Interviewer: A loop phenylalanine stands out at this mostly helical site on an anti-sigma factor antagonist from Actinomycetes.

The target is: MKQLQQRTTYVQSIPVVSLSGEIDMMSSAPVTSNLAALLDRKPPALVVDLREVRFFGSGGIRTLVETQNTADELGVRFGVVSDSRIVLRPLQMTAVDQLLLIFGSVDNAVTALANTR

The starting nanobody is: EVQLVESGGGVVQPGGSLRLSCAASGFTSGSYFDYWYRQAAGIERELIAYILDGGFSRYVDSVKGRFTISRDNSENTMYLQMNSLRAEDTGLYYCARGTLFDEDLQSDDDDNFHWGQGTLVTVSS

Modelled complex:
Amino acid sequence: MKQLQQRTTYVQSIPVVSLSGEIDMMSSAPVTSNLAALLDRKPPALVVDLREVRFFGSGGIRTLVETQNTADELGVRFGVVSDSRIVLRPLQMTAVDQLLLIFGSVDNAVTALANTR
Amino acid sequence: EVQLVESGGGVVQPGGSLRLSCAASGFTSGSYFDYWYRQAAGIERELIAYILDGGFSRYVDSVKGRFTISRDNSENTMYLQMNSLRAEDTGLYYCARGTLFDEDLQSDDDDNFHWGQGTLVTVSS
Repeated sequence: MKQLQQRTTYVQSIPVVSLSGEIDMMSSAPVTSNLAALLDRKPPALVVDLREVRFFGSGGIRTLVETQNTADELGVRFGVVSDSRIVLRPLQMTAVDQLLLIFGSVDNAVTALANTR
Repeated sequence: EVQLVESGGGVVQPGGSLRLSCAASGFTSGSYFDYWYRQAAGIERELIAYILDGGFSRYVDSVKGRFTISRDNSENTMYLQMNSLRAEDTGLYYCARGTLFDEDLQSDDDDNFHWGQGTLVTVSS
């Protein structure tokens, strides 16, 4: 089993990057690079779906923070999808959850980010 | 034991500047998120800025362009440079630190976020 897989789909022209497996310091660099490349195209928004992630450590946190910073610089809204303690607890423990838009489903994220308000 | 100690608070006129310091001790070497929060009388503590060990930082809109967070790792000290201060910036300013160690992040223990005791900033004519 691969430790991390990424798959990009598009919903209402918004790229949704679904991650599965383990995101840690060793596996996060390709994810960060992919998200940065997508942001450079200045999409309407960017969504990362973490519902299939089985391990979420400091590498994952760094990826989300760096992606949020890049999104802010480019004027692109960024959303994170998770409903599990595996992702939500590390974000809460570091207070990074206060810096991100977190949604329970891709549909909720796309709906919120497709609206300009 | 880990400890965060703020200093640099005081009374300043509107338009003035202050530099807050947060000295960290007792922490293992490694990666941390460092934060500044503030609390005005009668309201909840609000996050105003953070900095990651790689230099990434972010600010809430109300302080963006006026406040600068920085870190001097050689002195284990984080700073908040506050310029163009306004009366609404009055409050207790807290530094805080969250761990980035994977072992701690995966623990069921919830004591990986540490607070200072606060330093008072008063902006008044």

How should we read its variants?

Designer: As predictions, since structures and outcomes alike are computed rather than measured. Numbering runs sequentially along each chain, without an antibody scheme. Each design is compared with the baseline, the best so far.

Interviewer: Does the F56L variant gain or lose affinity?

Designer: It gains a great deal of predicted affinity and becomes the baseline. In CDR2, phenylalanine rests against target Glu66, while leucine reaches Val65 too. The backbone of binder Ser57 also gains a hydrogen bond to target Asn69. The smaller side chain may let the loop settle closer, though some packing is lost elsewhere.

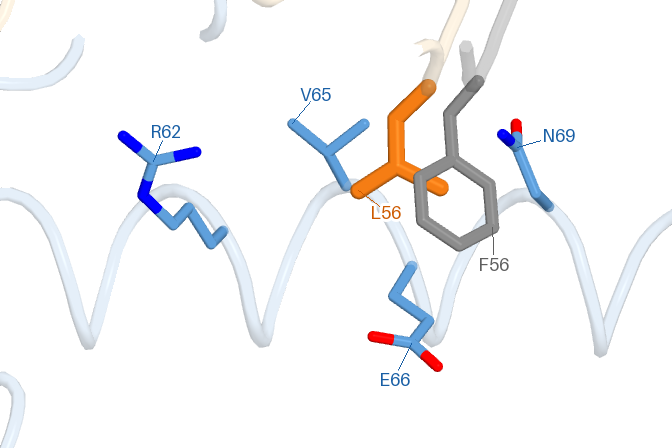
F56L beside target Arg62, Val65, Glu66 and Asn69, with the old side chain gray, the new one orange and target residues blue. In every panel, a dashed line is a polar contact in that particular model; the text follows the consensus of the predictions, so the two can differ.

Interviewer: What is the expected outcome of Y35Q+L100Y+D108Q?

Designer: Probably unchanged binding, so the baseline stays. In CDR1, Gln35 trades a hydrogen bond to target Thr94's backbone for contact with Ala95. In CDR3, Tyr100 leaves target Ser58 and grazes Met93, while Gln108 loses the salt bridges to target Arg85 and Arg89. The contacts don't explain why this costs so little.

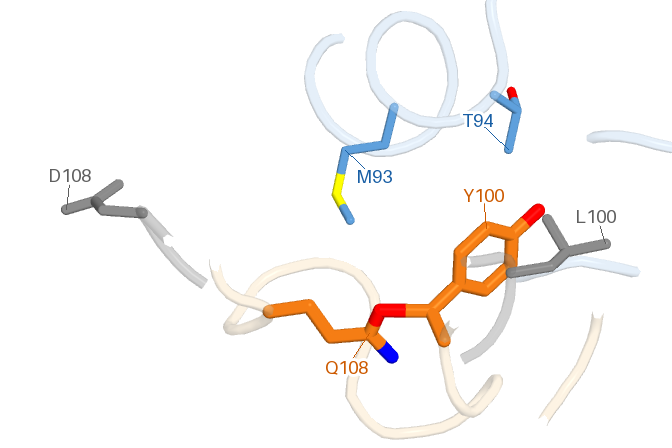
L100Y+D108Q near target Met93 and Thr94, with the old binder laid onto the new pose.

Interviewer: Does Q106F favour binding or disfavour it?

Designer: It strongly disfavours it in the model. Gln106 in CDR3 lies against target Phe55 and hydrogen-bonds to the target backbone at Phe56. Phenylalanine cannot make that bond and moves to target Pro90, apparently a poor exchange.

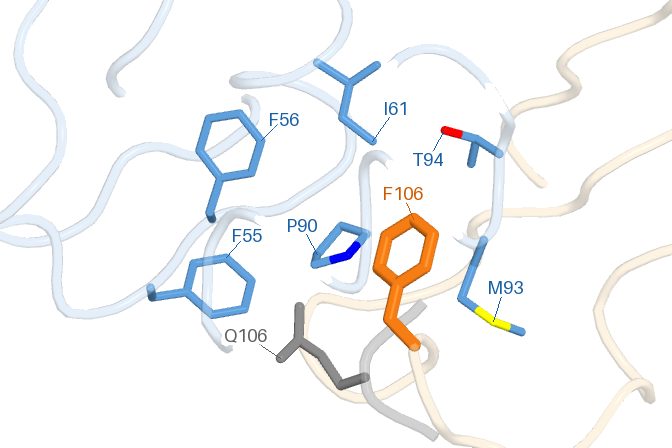
Q106F with target Phe55, Phe56 and Pro90.

Interviewer: Tighter or looser binding after L100F?

Designer: Tighter, by prediction, and it is carried forward. Leucine contacts target Ser58, whereas phenylalanine lies against Met93 and Thr94. Its broad ring plausibly suits the methionine side chain and threonine methyl group.

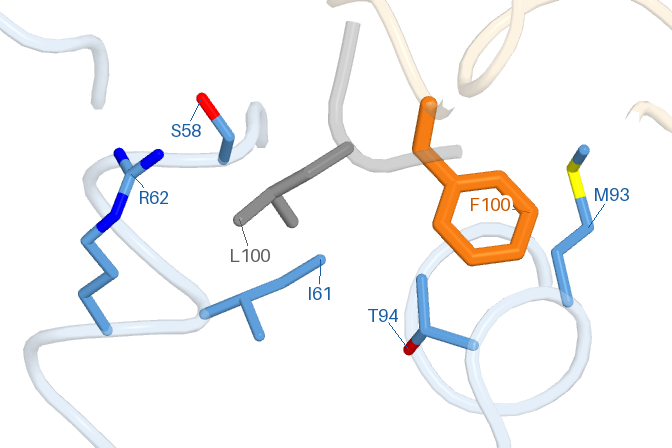
L100F with target Ser58, Met93 and Thr94.

Interviewer: If S57K+R58M+D102S were built, would it beat the baseline?

Designer: Probably not; it is expected to fall far short. In CDR2, Lys57 keeps the backbone bond to target Asn69. Met58 retains some packing but loses arginine's salt bridge to target Asp72 and hydrogen bonds to Asn69 and the Leu99 backbone. In CDR3, Ser102 gives up aspartate's hydrogen bonds to target Ser58. Either polar loss could be responsible.

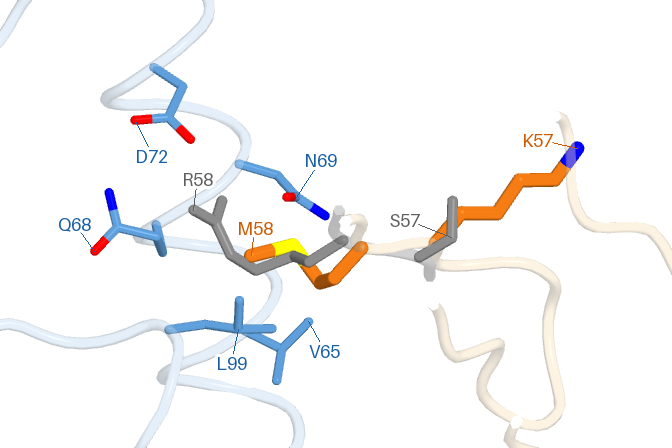
S57K+R58M with target Asn69, Asp72 and Leu99.

Interviewer: Describe the consequence of L105P+Q106S+D108S.

Designer: Decline, predicted to be steep. In the baseline, these CDR3 residues supply packing around target Ser58 and Pro90, the bond to target Phe56, and a salt bridge to Arg85. The variant cannot be placed reliably, so its contacts are unknown and no single substitution takes the blame.

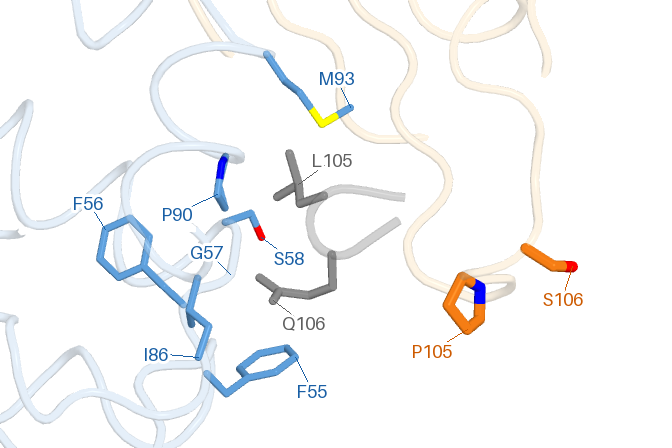
L105P+Q106S laid onto the earlier design's pose, near target Phe55, Phe56, Ser58 and Pro90.

Interviewer: Does S31F+Y35N+L105I gain or lose affinity?

Designer: It is predicted to lose heavily, with no dependable bound arrangement. Binder Ser31 has no steady contact beforehand, Tyr35 bonds to target Thr94, and Leu105 nestles against target Gly57, Ser58, Ile61 and Pro90. Added bulk, shorter reach or altered branching, respectively, could each hurt.

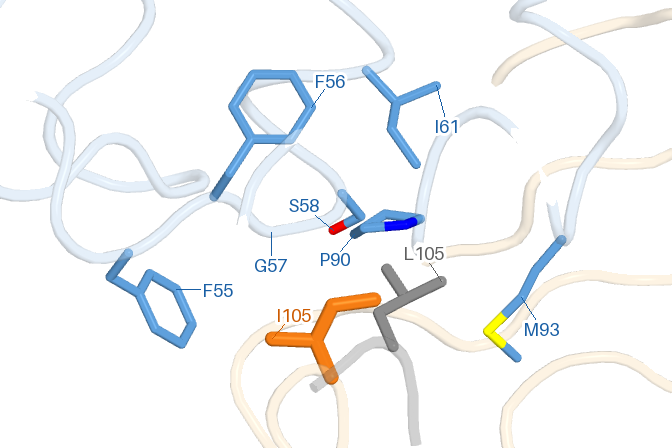
L105I with target Gly57, Ser58, Ile61 and Pro90.

Interviewer: What outcome is expected for T99P?

Designer: Probably much diminished binding. Thr99 in CDR3 has no lasting target contact, yet the variant has no trustworthy placement. Proline restricts the backbone and removes its amide hydrogen, so it may distort the loop.

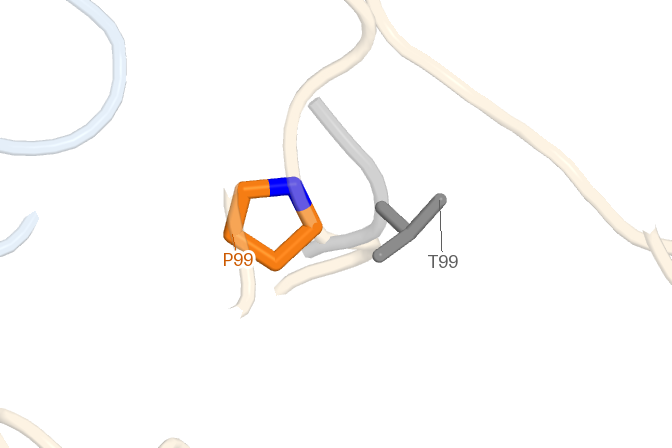
T99P, with no target residue close enough to draw.

Interviewer: Does F113R favour binding or disfavour it?

Designer: Disfavours it, according to the prediction. Phe113 in CDR3 only brushes target Met93, while arginine hydrogen-bonds to that residue's backbone. The contacts don't account for the decline.

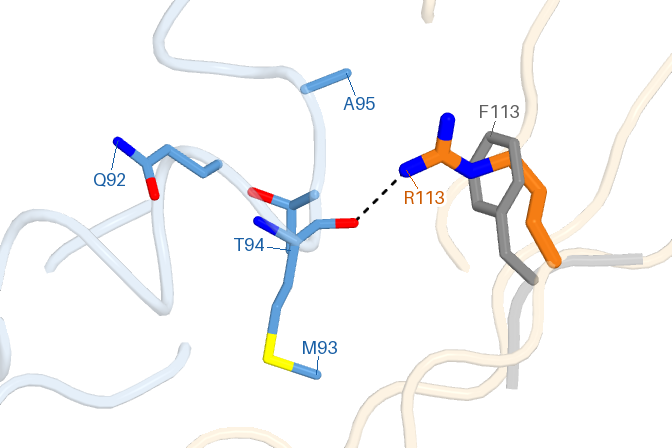
F113R with target Gln92, Met93, Thr94 and Ala95.

Interviewer: Tighter or looser after F100Y?

Designer: Far looser, as modelled. Binder Phe100 sits against target Met93 and Thr94, and the tyrosine variant finds no convincing fit. The hydroxyl may be hard to accommodate here. However, tyrosine also appears in the neutral Y35Q+L100Y+D108Q design, so its cost may depend on context.

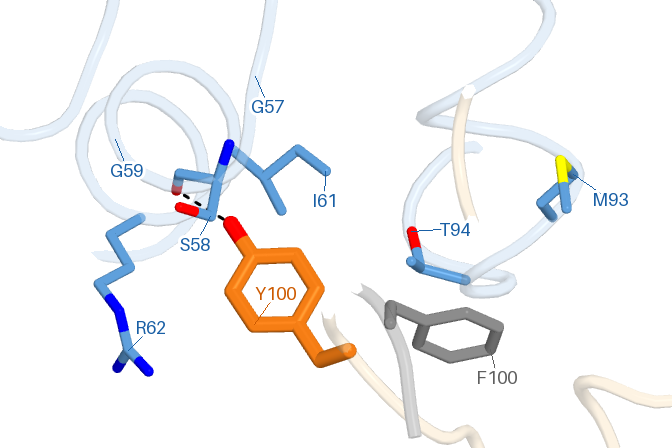
F100Y with target Ser58, Ile61, Met93 and Thr94.

Interviewer: Would F33I+F101T+F113R, if built, beat the baseline?

Designer: Most likely, yes; it is predicted to bind better and becomes the baseline. In CDR1, Ile33 only skims target Thr94 and Val96, where phenylalanine presses on Ile61 and Thr94. Binder position 101 has no steady contact either way, and Arg113 grazes target Met93 and Ala95. Meanwhile, binder Phe100 leaves target Met93 and gains Ser58, Ile61 and Arg62, perhaps using room freed by Ile33. F113R alone is unfavourable, so its companions probably matter, but neither is isolated.

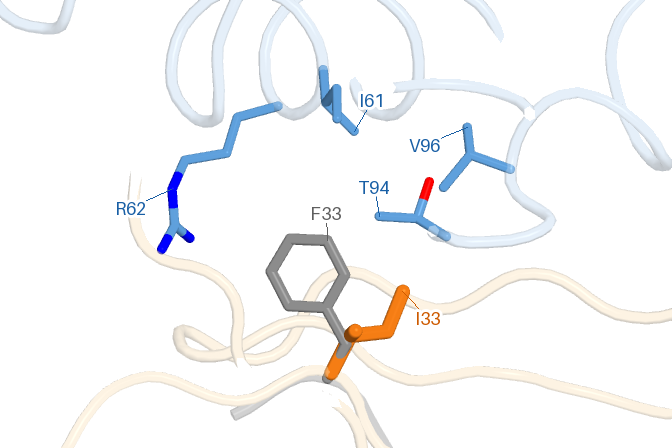
F33I with target Ile61, Arg62, Thr94 and Val96.

Interviewer: A verdict on the consequence of D110F?

Designer: None, as computed, so it is not kept. Asp110 in CDR3 forms a salt bridge with target Arg89, while phenylalanine lightly touches Arg89, Gln92 and Met93. That bridge seems dispensable.

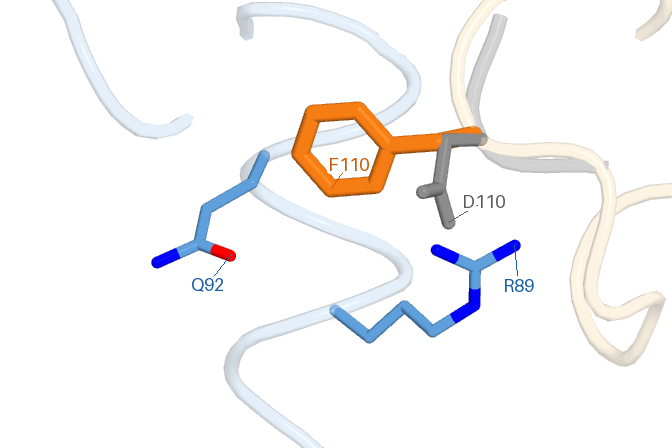
D110F with target Arg89 and Gln92.

Interviewer: Does N112Y gain or lose affinity?

Designer: Neither; predicted affinity is about level, and the baseline stands. In CDR3, tyrosine turns a glancing contact with target Met93 into packing against Met93 and Thr94. Binder Leu105 and Asp109 lose backbone bonds to target Arg89, which may cancel the benefit.

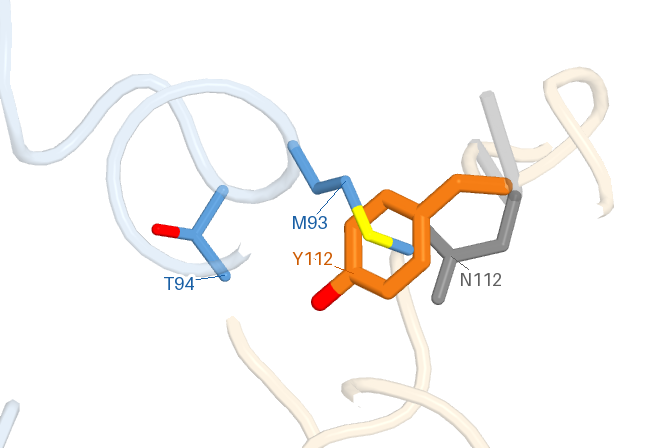
N112Y with target Met93 and Thr94.

Interviewer: What should we expect from D104M?

Designer: Probably unchanged binding, so aspartate stays. Both side chains scarcely reach target Met93, suggesting that this CDR3 position contributes little directly.

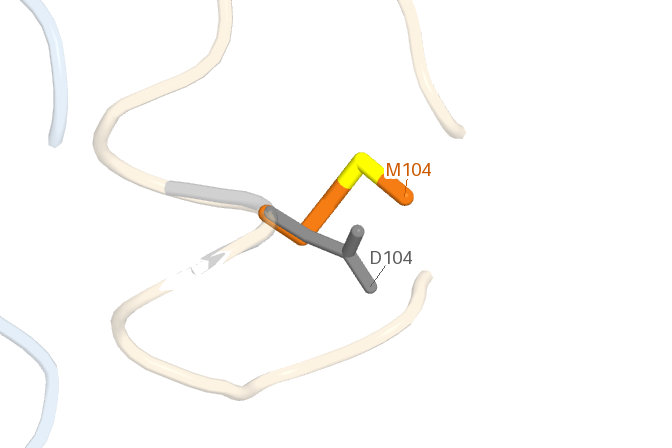
D104M, with no target residue near enough to show.

Interviewer: Does L52E+R58N+D104Y favour binding or disfavour it?

Designer: The prediction strongly disfavours it. In CDR2, Glu52 swaps packing against target Arg62 and Val65 for a salt bridge to Arg62. Binder Asn58 still reaches target Asn69 and Leu99 but loses Val65, Gln68 and the Asp72 bridge. Binder Tyr104 gains packing against target Met93. The CDR2 losses plausibly dominate, though the effects cannot be separated.

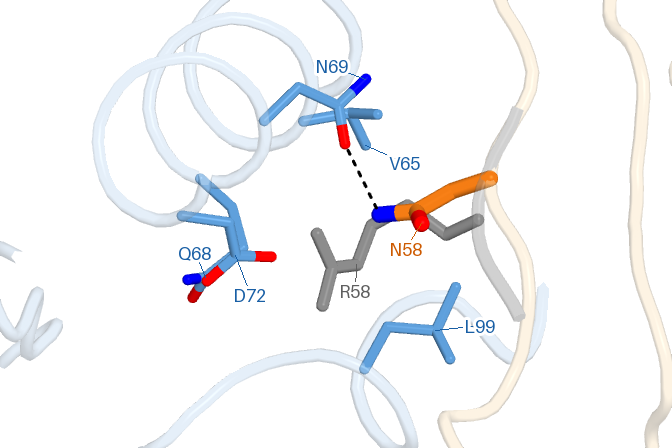
R58N with target Val65, Gln68, Asn69, Asp72 and Leu99.

Interviewer: Tighter or looser after S57T?

Designer: Neither, really, in the model, and serine stays. This CDR2 position bonds to target Asn69 through its backbone, which threonine does too.

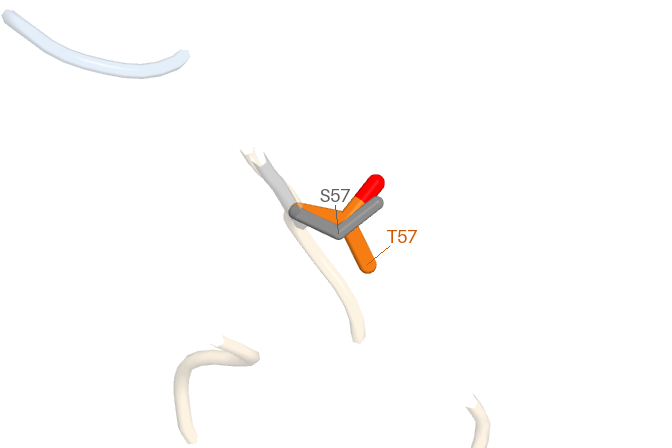
S57T, with no target residue within drawing distance.

Interviewer: Assuming S107E were built, would it beat the baseline?

Designer: Probably not; they are predicted to be even. Ser107 in CDR3 makes a backbone hydrogen bond to target Arg89, whereas glutamate merely brushes it. Despite the opposite charges, no salt bridge appears.

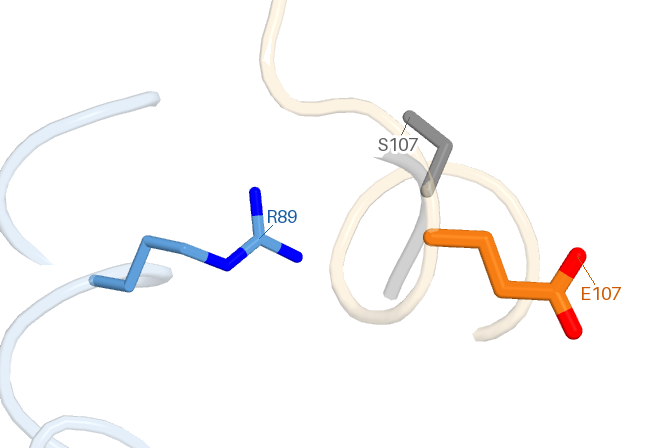
S107E with target Arg89.

Interviewer: Which design is best overall?

Designer: F33I+F56L+L100F+F101T+F113R, predicted to bind far better than the start, with a confidently modelled interface.

Its sequence is: EVQLVESGGGVVQPGGSLRLSCAASGFTSGSYIDYWYRQAAGIERELIAYILDGGLSRYVDSVKGRFTISRDNSENTMYLQMNSLRAEDTGLYYCARGTFTDEDLQSDDDDNRHWGQGTLVTVSS

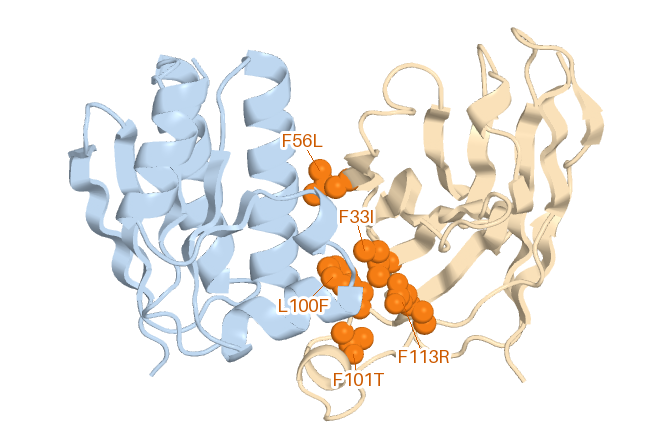
The whole final complex, with the target pale blue, the binder pale orange and side chains that differ from the start as orange spheres.

Interviewer: What does this target want from a binder?

Designer: The predictions favour nonpolar packing around target Val65, supplied by binder Tyr50, Leu52 and Leu56, with leucine preferred to phenylalanine at 56. At binder position 100 they favour phenylalanine, lying against target Ser58, Ile61, Arg62 and Thr94.

They also favour keeping well-placed polar groups. Binder Gln106 and Tyr35 bond to the target backbone, Asp102 bonds to target Ser58, and the long, positive Arg58 reaches target Asp72. Of those binder residues, only Gln106 is changed on its own, so the case for the others is less direct. Target Arg89 is held largely by the CDR3 backbone, and single substitutions at binder 104, 107, 110 and 112 make little difference.

In the binder, the predictions argue against proline at 99, tyrosine in place of Phe100, phenylalanine at 106 and, more tentatively, replacing Arg58 with a shorter, neutral side chain.